The starting design was an antibody Fv, modelled against a helix-turn-helix transcriptional regulator from Lactobacillaceae.

Target: MGISEKIKQCRKQKNLTQKDLADELHLSRKTISGWENGRGYPDIKSITQLSDIFGISVDDLLRDDNLLEHYADQDKRSLLANKIAQLHII

Starting design: VH: EVHLVESGGGLVQPGRSLRLSCAASGFTLSKYHMHWVRQAPGKGLEWVSDIRIVRGRTGYADSVKGRFTVSRDNAKNSLYLQMNSLRGEDTAIYYCAKRGVSEDDDLQGGMDVWGQGTTVTVSS VL: DIQMTQSPILLSASVGDRVTITCRASQSIRNDLNWYQQRTNGSPRLLIYAASYLESGVPSRFSGSGSGTDFTLTINSLQPDDEADYYCQQYYDSDRYTFGAGTRLEIK

A model of the two together, with the target as the first chain:
């Protein structure tokens, strides 16, 4: 179960619409839909916000996903990697 | 058997305060986006305030900002509107309303449950 | 602020008629529009959400259409119980939730 399914499940469990979540993150509804349908990935800021909104750890949000590898190939990989290492992933 | 019941309306002088209550039954109020909407006599609907699911974040119409405060009490399953520095233009029926959750993932529902309203009259 | 302009202000029609109420937004609101019915001395009732989706329990003679700035509510085969005020409401701007001024539908 990847990040797309986790975002959708957690959002629904909180009775949030895609627009509700977009409004809380100051993002577009299309961005949330894209995440939930595998057409994009949350950035580092969005991961921490989703953790706060859903009330689950970053570790639980990222478990069973290759998102860390994705960010490791980008300019912001050291920032995300430090946050994830603190959460004892794997 | 989901419903909302407003109370606390009455006749008050300008500059005074009132607190409206909205009791929810059949659902947990804090799990839904909630609104206050008012209707002046013979006029249309006007959005007043909301309280959202995430951290109880609140919003206000410009006409009431700084004077009205929305809150909720989860133990009593109730929504409140504290109205300070009341003015004649605040005279209205005040409704609380619950926003529904759409069955379609990329749609937002409307305000699908409304109370009967409580009347506030601000007059000298 | 996004302004919502409804027309007509007053509509008179007969049972069995098809009536159309329009709502125009001052800027594009995509499909973020709801329609409400309010009978005399009643609370508002949600009819249509997201411009065109029928709320559960609402008769299929009600329909909504439009996107962007121009929206319509259509009532097919008007019934006596449809005598009411009708309001559109935008939620595109989550800080405002602006309603139209309303359309009163009277049955002859």

Numbering is sequential along each chain; H: and L: mark the antibody's heavy and light chains, and unprefixed residues are the target's. All structures and binding effects here were computed, not measured, and could be mistaken.

The Fv sat over the target's Asn15–Thr17 loop and its flanking helices. CDR-H1 met Asn15, while CDR-H2 lay against Leu16, Glu24 and Ile53. CDR-H3 paired with Asp20, held Thr17 through H:Gln108, and offered H:Asp105 to Lys8, Arg11 and Lys12. CDR-L3 reached Lys19 and Asp23.

## Design 1: H:Arg99→Lys

H:Arg99 formed a salt bridge with Asp20. With lysine there, binding would probably be compromised. The bridge survived, so charge alone seemed insufficient; arginine's flat guanidinium may suit the carboxylate better than a single amine.

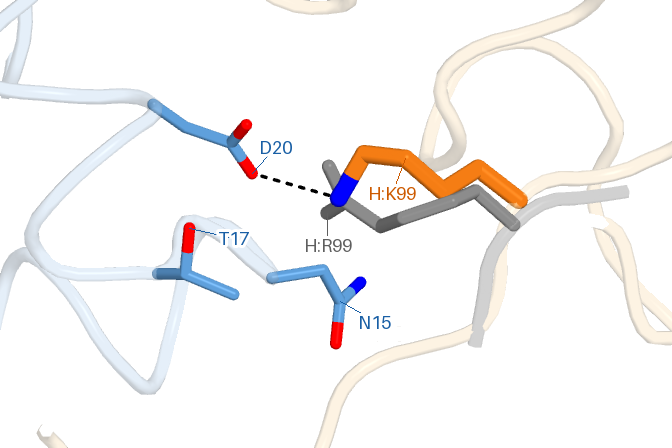
H:Arg99→Lys beside Asn15, Thr17 and Asp20, with the old side chain gray, the new one orange and target residues blue. In every panel, a dashed line is a polar contact in that particular model; only those that persist from model to model count as bonds in the text.

## Design 2: L:Tyr91→Lys and L:Tyr92→Met

Both tyrosines hydrogen-bonded to Lys19 through their backbones, and L:Tyr91 also packed against it. The predicted outcome was a less stable complex. L:Lys91 only grazed Lys19, L:Met92 made no lasting contact, and L:Ser94 lost Asp23, although H:Arg99 gained a bond to the Asn15 backbone. Putting lysine beside lysine may have loosened the loop, but this pair could not apportion the blame.

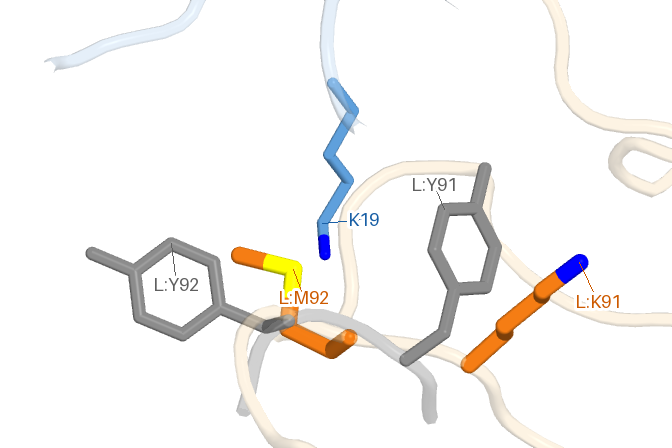
L:Tyr91→Lys and L:Tyr92→Met beside Lys19.

## Design 3: H:His33→Leu and L:Ser94→Thr

H:His33 lay at the fringe of Asp20, and L:Ser94 hydrogen-bonded to Asp23. Predicted binding after these substitutions was far worse than the working design's. No reliable pose emerged, so neither the lost polar ring nor the added methyl could be singled out.

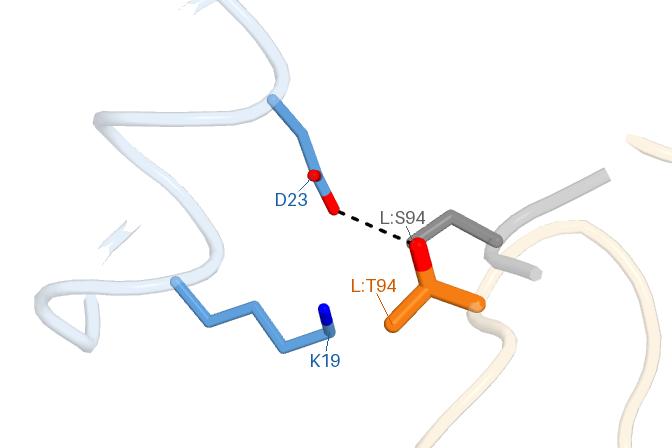
L:Ser94→Thr beside Lys19 and Asp23.

## Design 4: H:Val54→Gly

H:Val54 nestled against Leu16, Glu24 and Ile53. Introducing glycine brought a steep decline in predicted binding. The Fv could not be placed with confidence, plausibly because removing the side chain uncovered a hydrophobic patch and made CDR-H2 floppier.

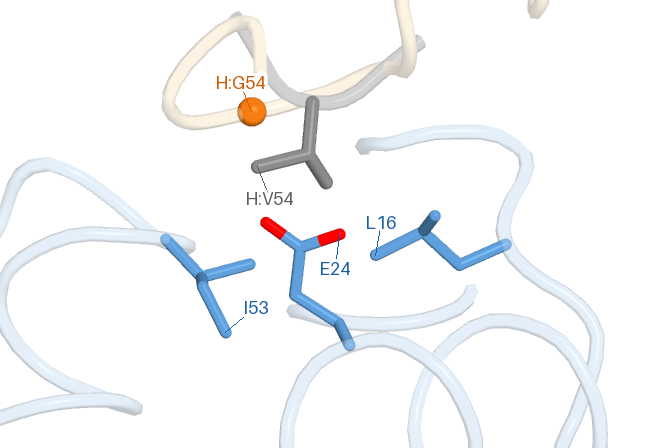
H:Val54→Gly beside Leu16, Glu24 and Ile53.

## Design 5: H:Arg52→Tyr

H:Arg52 only brushed Asp23 and Glu24. With tyrosine in its place, binding would probably be severely compromised. The pose became uncertain. Such slight contacts hardly explained this, though a positive charge near two carboxylates could matter without close pairing.

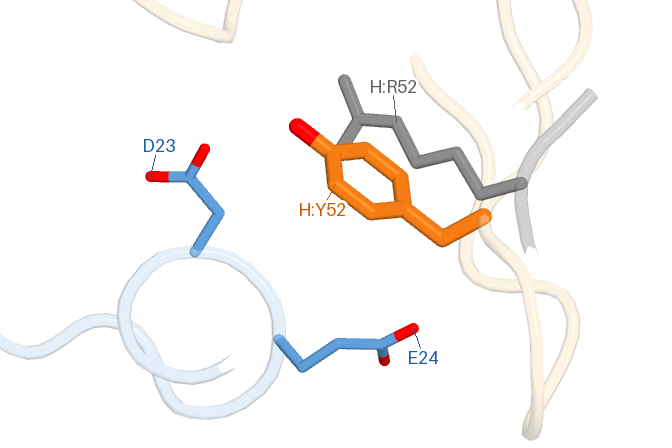
H:Arg52→Tyr beside Asp23 and Glu24.

## Design 6: H:Arg52→Gly

The same arginine, at the edge of Asp23 and Glu24, was cut back to glycine. The computed outcome was a strongly destabilized complex, again without a trustworthy pose. Tyrosine's bulk was therefore probably not the whole problem; both substitutions removed something arginine supplied.

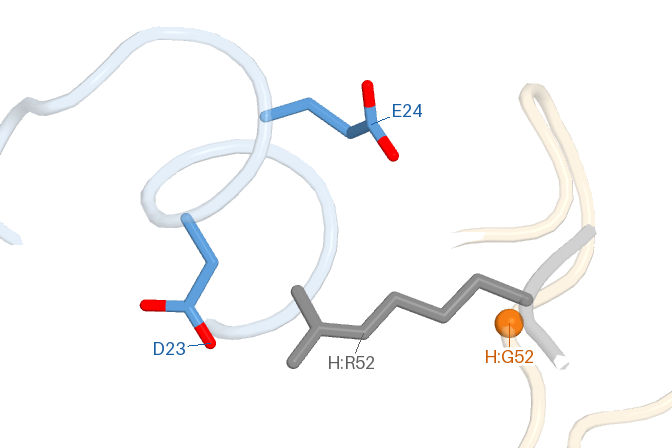
H:Arg52→Gly beside Asp23 and Glu24.

## Design 7: H:Arg99→Glu

Glutamate replaced the arginine that paired with Asp20. Expected binding afterwards fell far below that of the working design. No dependable pose was found, consistent with trading a salt bridge for repulsion between two acids.

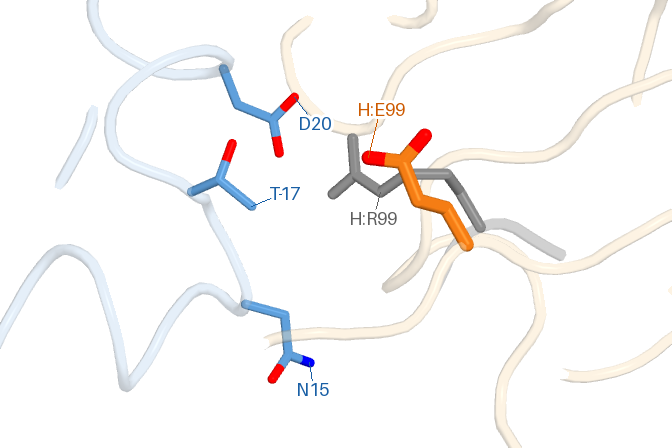
H:Arg99→Glu beside Asn15, Thr17 and Asp20.

## Design 8: H:Lys31→Arg

H:Lys31 hydrogen-bonded to Asn15 through its backbone. Introducing arginine gave an improvement in predicted binding, and this became the working design. H:Arg31 kept that bond and added one to the backbone of Gln13, probably helped by its longer reach and extra donors. H:Asp105 lost its salt bridge to Arg11, apparently an affordable cost.

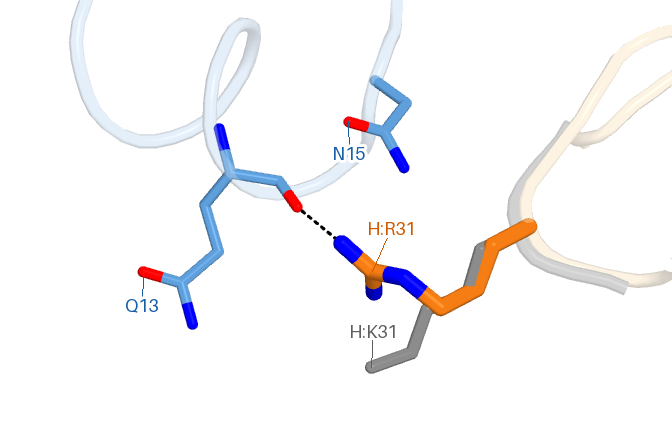
H:Lys31→Arg beside Gln13 and Asn15.

## Design 9: H:Arg31→Lys and H:Arg55→Gly

H:Arg31 bonded to Gln13 and Asn15, while H:Arg55 formed a salt bridge with Asp52 in the working design. With both replaced, binding would probably be badly impaired. The Gln13 bond disappeared and H:Gly55 held no stable contact, though L:Ser94 picked up Lys19. The drop exceeded the previous gain, suggesting that losing H:Arg55 added to the cost of the reversion.

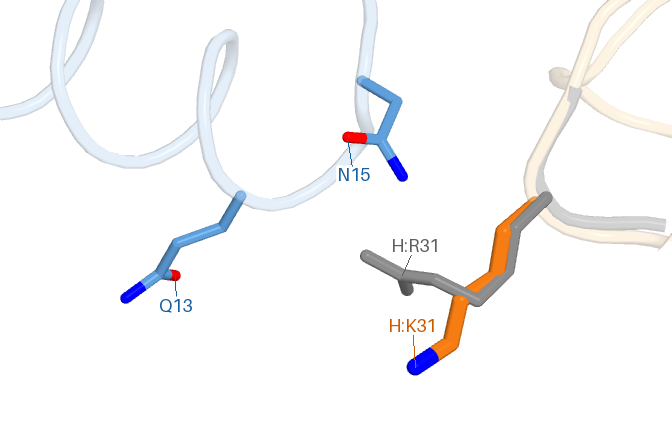
H:Arg31→Lys beside Gln13 and Asn15.

## Design 10: L:Tyr92→Met

L:Tyr92, with its backbone bond to Lys19, was now changed alone. The predicted outcome was an essentially unchanged complex, and the working design stayed. L:Met92 made the same bond, which needs no particular side chain. That pointed to L:Tyr91→Lys as the likelier liability in design 2.

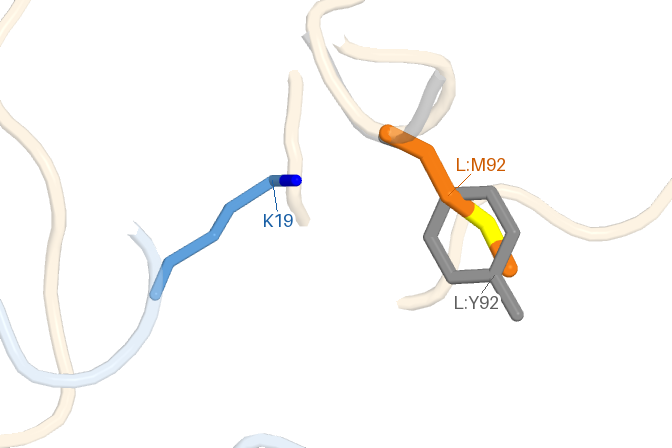
L:Tyr92→Met beside Lys19, with the old binder laid onto the new pose.

## Design 11: H:Ile53→Thr

H:Ile53 rested on Asn15 and Leu16. With threonine, modelled binding was much poorer than the working design's. The placement was too uncertain to read contacts from, but a smaller, polar side chain would presumably cover Leu16 less well.

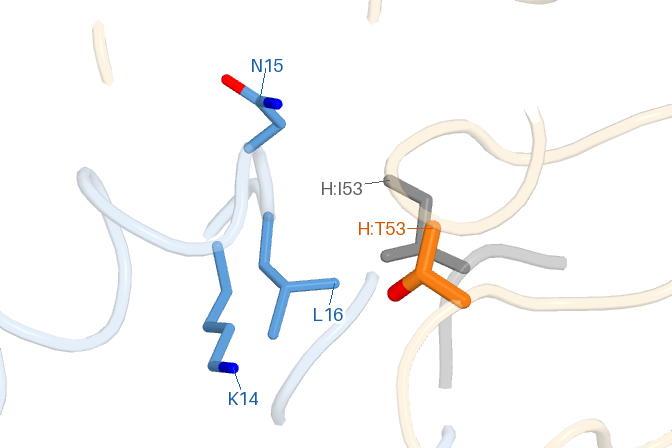
H:Ile53→Thr beside Lys14, Asn15 and Leu16.

## Design 12: L:Ser94→Asn

L:Ser94 hydrogen-bonded to Asp23. Introducing asparagine produced a decline in predicted binding. L:Asn94 kept that bond and leaned on Lys19, but L:Tyr91 lost both its backbone bond and its packing there. The larger side chain seemed to displace a more useful neighbour.

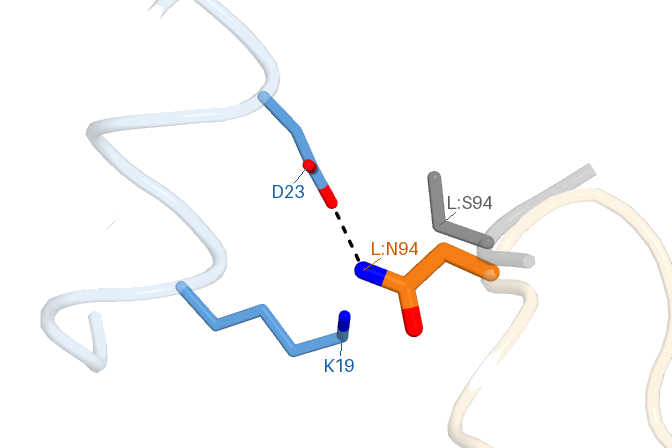
L:Ser94→Asn beside Lys19 and Asp23.

## Design 13: H:Val54→Trp

Tryptophan replaced the valine lying against Leu16, Glu24 and Ile53. Binding would probably suffer greatly. H:Trp54 touched Glu24, Asp52 and Ile53 but no longer Leu16, as though the indole were too large to settle where valine had. Taken with glycine, this suggested a site with narrow size limits.

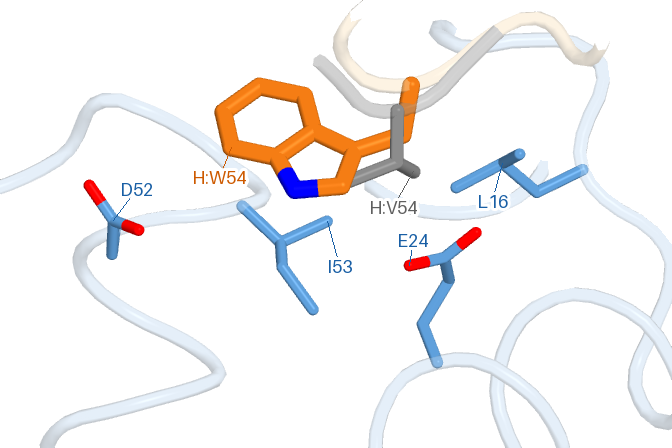
H:Val54→Trp beside Leu16, Glu24, Asp52 and Ile53.

## Design 14: H:Arg57→Lys

H:Arg57 formed a salt bridge with Glu24. The predicted outcome of lysine was a much less stable complex. H:Lys57 kept the bridge and packed against Glu24; L:Asp32 gained a bridge to Arg29 and L:Ser94 a bond to Lys19, while L:Tyr91 lost its backbone bond. These contacts did not explain so large a loss, though guanidinium geometry may again have mattered.

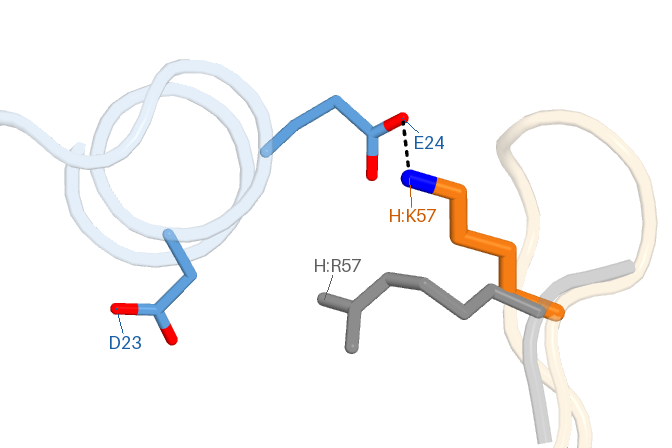
H:Arg57→Lys beside Asp23 and Glu24.

## Design 15: H:Arg52→Asn

Asparagine replaced the arginine skirting Asp23 and Glu24. Computed binding afterwards was far weaker than the working design's. H:Asn52 scarcely reached Glu24, H:Arg55 now packed and paired with that acid, and L:Tyr91 let go of Lys19. Since aromatic, tiny and polar replacements all fared badly, H:Arg52 probably supplied necessary charge or supported the surrounding loops.

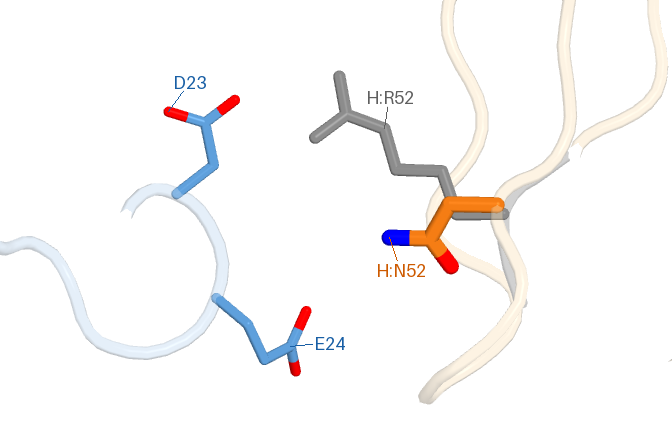
H:Arg52→Asn beside Asp23 and Glu24.

## Design 16: H:Tyr32→Asn

H:Tyr32 packed against Asn15. Introducing asparagine yielded an improvement in predicted binding, and it joined H:Arg31 in the working design. H:Asn32 hydrogen-bonded to Asn15, while H:Val101 stopped packing there. The target's amide seemingly preferred a polar partner to a covering ring.

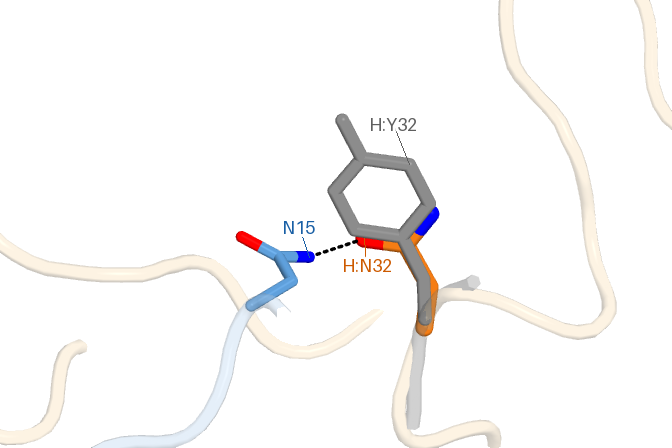
H:Tyr32→Asn beside Asn15.

## Design 17: H:Val54→Ile and L:Tyr92→Ala

H:Val54 contacted Leu16, Glu24 and Ile53, and L:Tyr92 made its backbone bond to Lys19. With both substituted, binding would probably be improved, and both were carried forward. H:Ile54 kept valine's partners and also reached Leu21, whereas L:Ala92 only grazed Lys19.

Elsewhere, H:Arg55 gained a salt bridge to Glu24, H:Arg57 packed against that residue, and L:Asp32 paired with Arg29. H:Asp105 lost a backbone bond to Arg11, and H:Asp106 lost both its packing on Gln18 and an unfavorable approach to Glu36. Better filling of the hydrophobic patch was a plausible explanation, but neither substitution was tested alone.

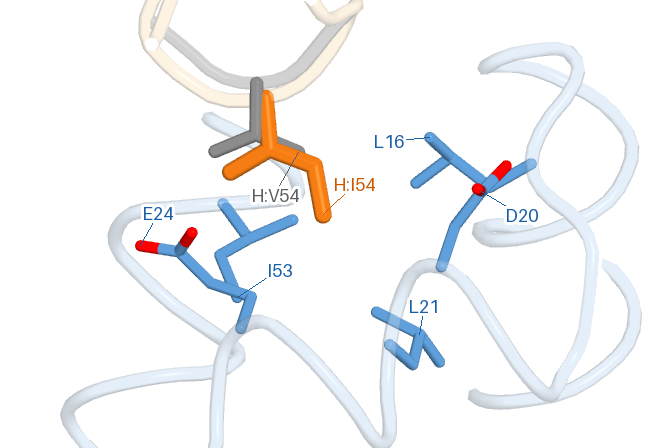
H:Val54→Ile beside Leu16, Asp20, Leu21, Glu24 and Ile53.

## What the target wants

Design 17 was the best overall, carrying H:Lys31→Arg, H:Tyr32→Asn, H:Val54→Ile and L:Tyr92→Ala. Its interface was modelled with confidence, and its predicted binding was far better than the starting design's.

Final design: VH: EVHLVESGGGLVQPGRSLRLSCAASGFTLSRNHMHWVRQAPGKGLEWVSDIRIIRGRTGYADSVKGRFTVSRDNAKNSLYLQMNSLRGEDTAIYYCAKRGVSEDDDLQGGMDVWGQGTTVTVSS VL: DIQMTQSPILLSASVGDRVTITCRASQSIRNDLNWYQQRTNGSPRLLIYAASYLESGVPSRFSGSGSGTDFTLTINSLQPDDEADYYCQQYADSDRYTFGAGTRLEIK

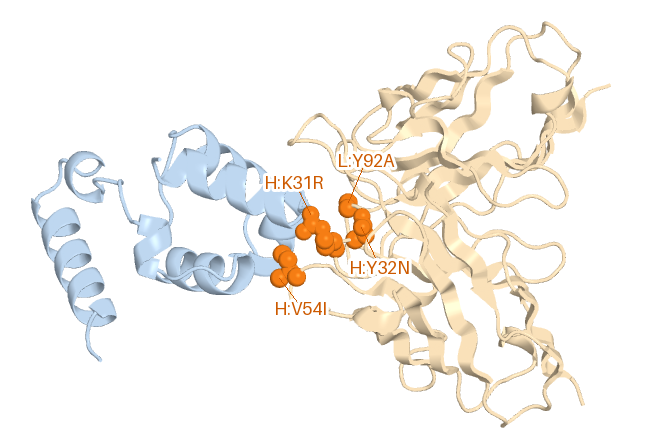
The whole final complex, with the target pale blue, the binder pale orange and side chains differing from the start as orange spheres.

The predictions favored a compact hydrophobic core: H:Ile53 on Leu16, and a branched aliphatic side chain at H:54 against Leu16 and Ile53, with isoleucine also reaching Leu21. Around it they favored arginines facing the acids, H:Arg99 at Asp20, H:Arg57 at Glu24 and probably H:Arg55 at Glu24 and Asp52, with H:Arg52 nearby despite its sparse contacts. At Gln13 and Asn15 they favored hydrogen-bonding side chains, H:Arg31 and H:Asn32.

On the light chain, the models preferred L:Tyr91 against Lys19 and the small L:Ser94 at Asp23, while L:92 appeared tolerant. H:Asp105, facing Lys8, Arg11 and Lys12, and H:Gln108, on Thr17, also carried the final interface but were never varied.

The predictions argued against exchanging these arginines even for lysine, placing an acid opposite Asp20, or crowding Lys19. They likewise disfavored threonine at H:53 and either emptying or overfilling the site at H:54.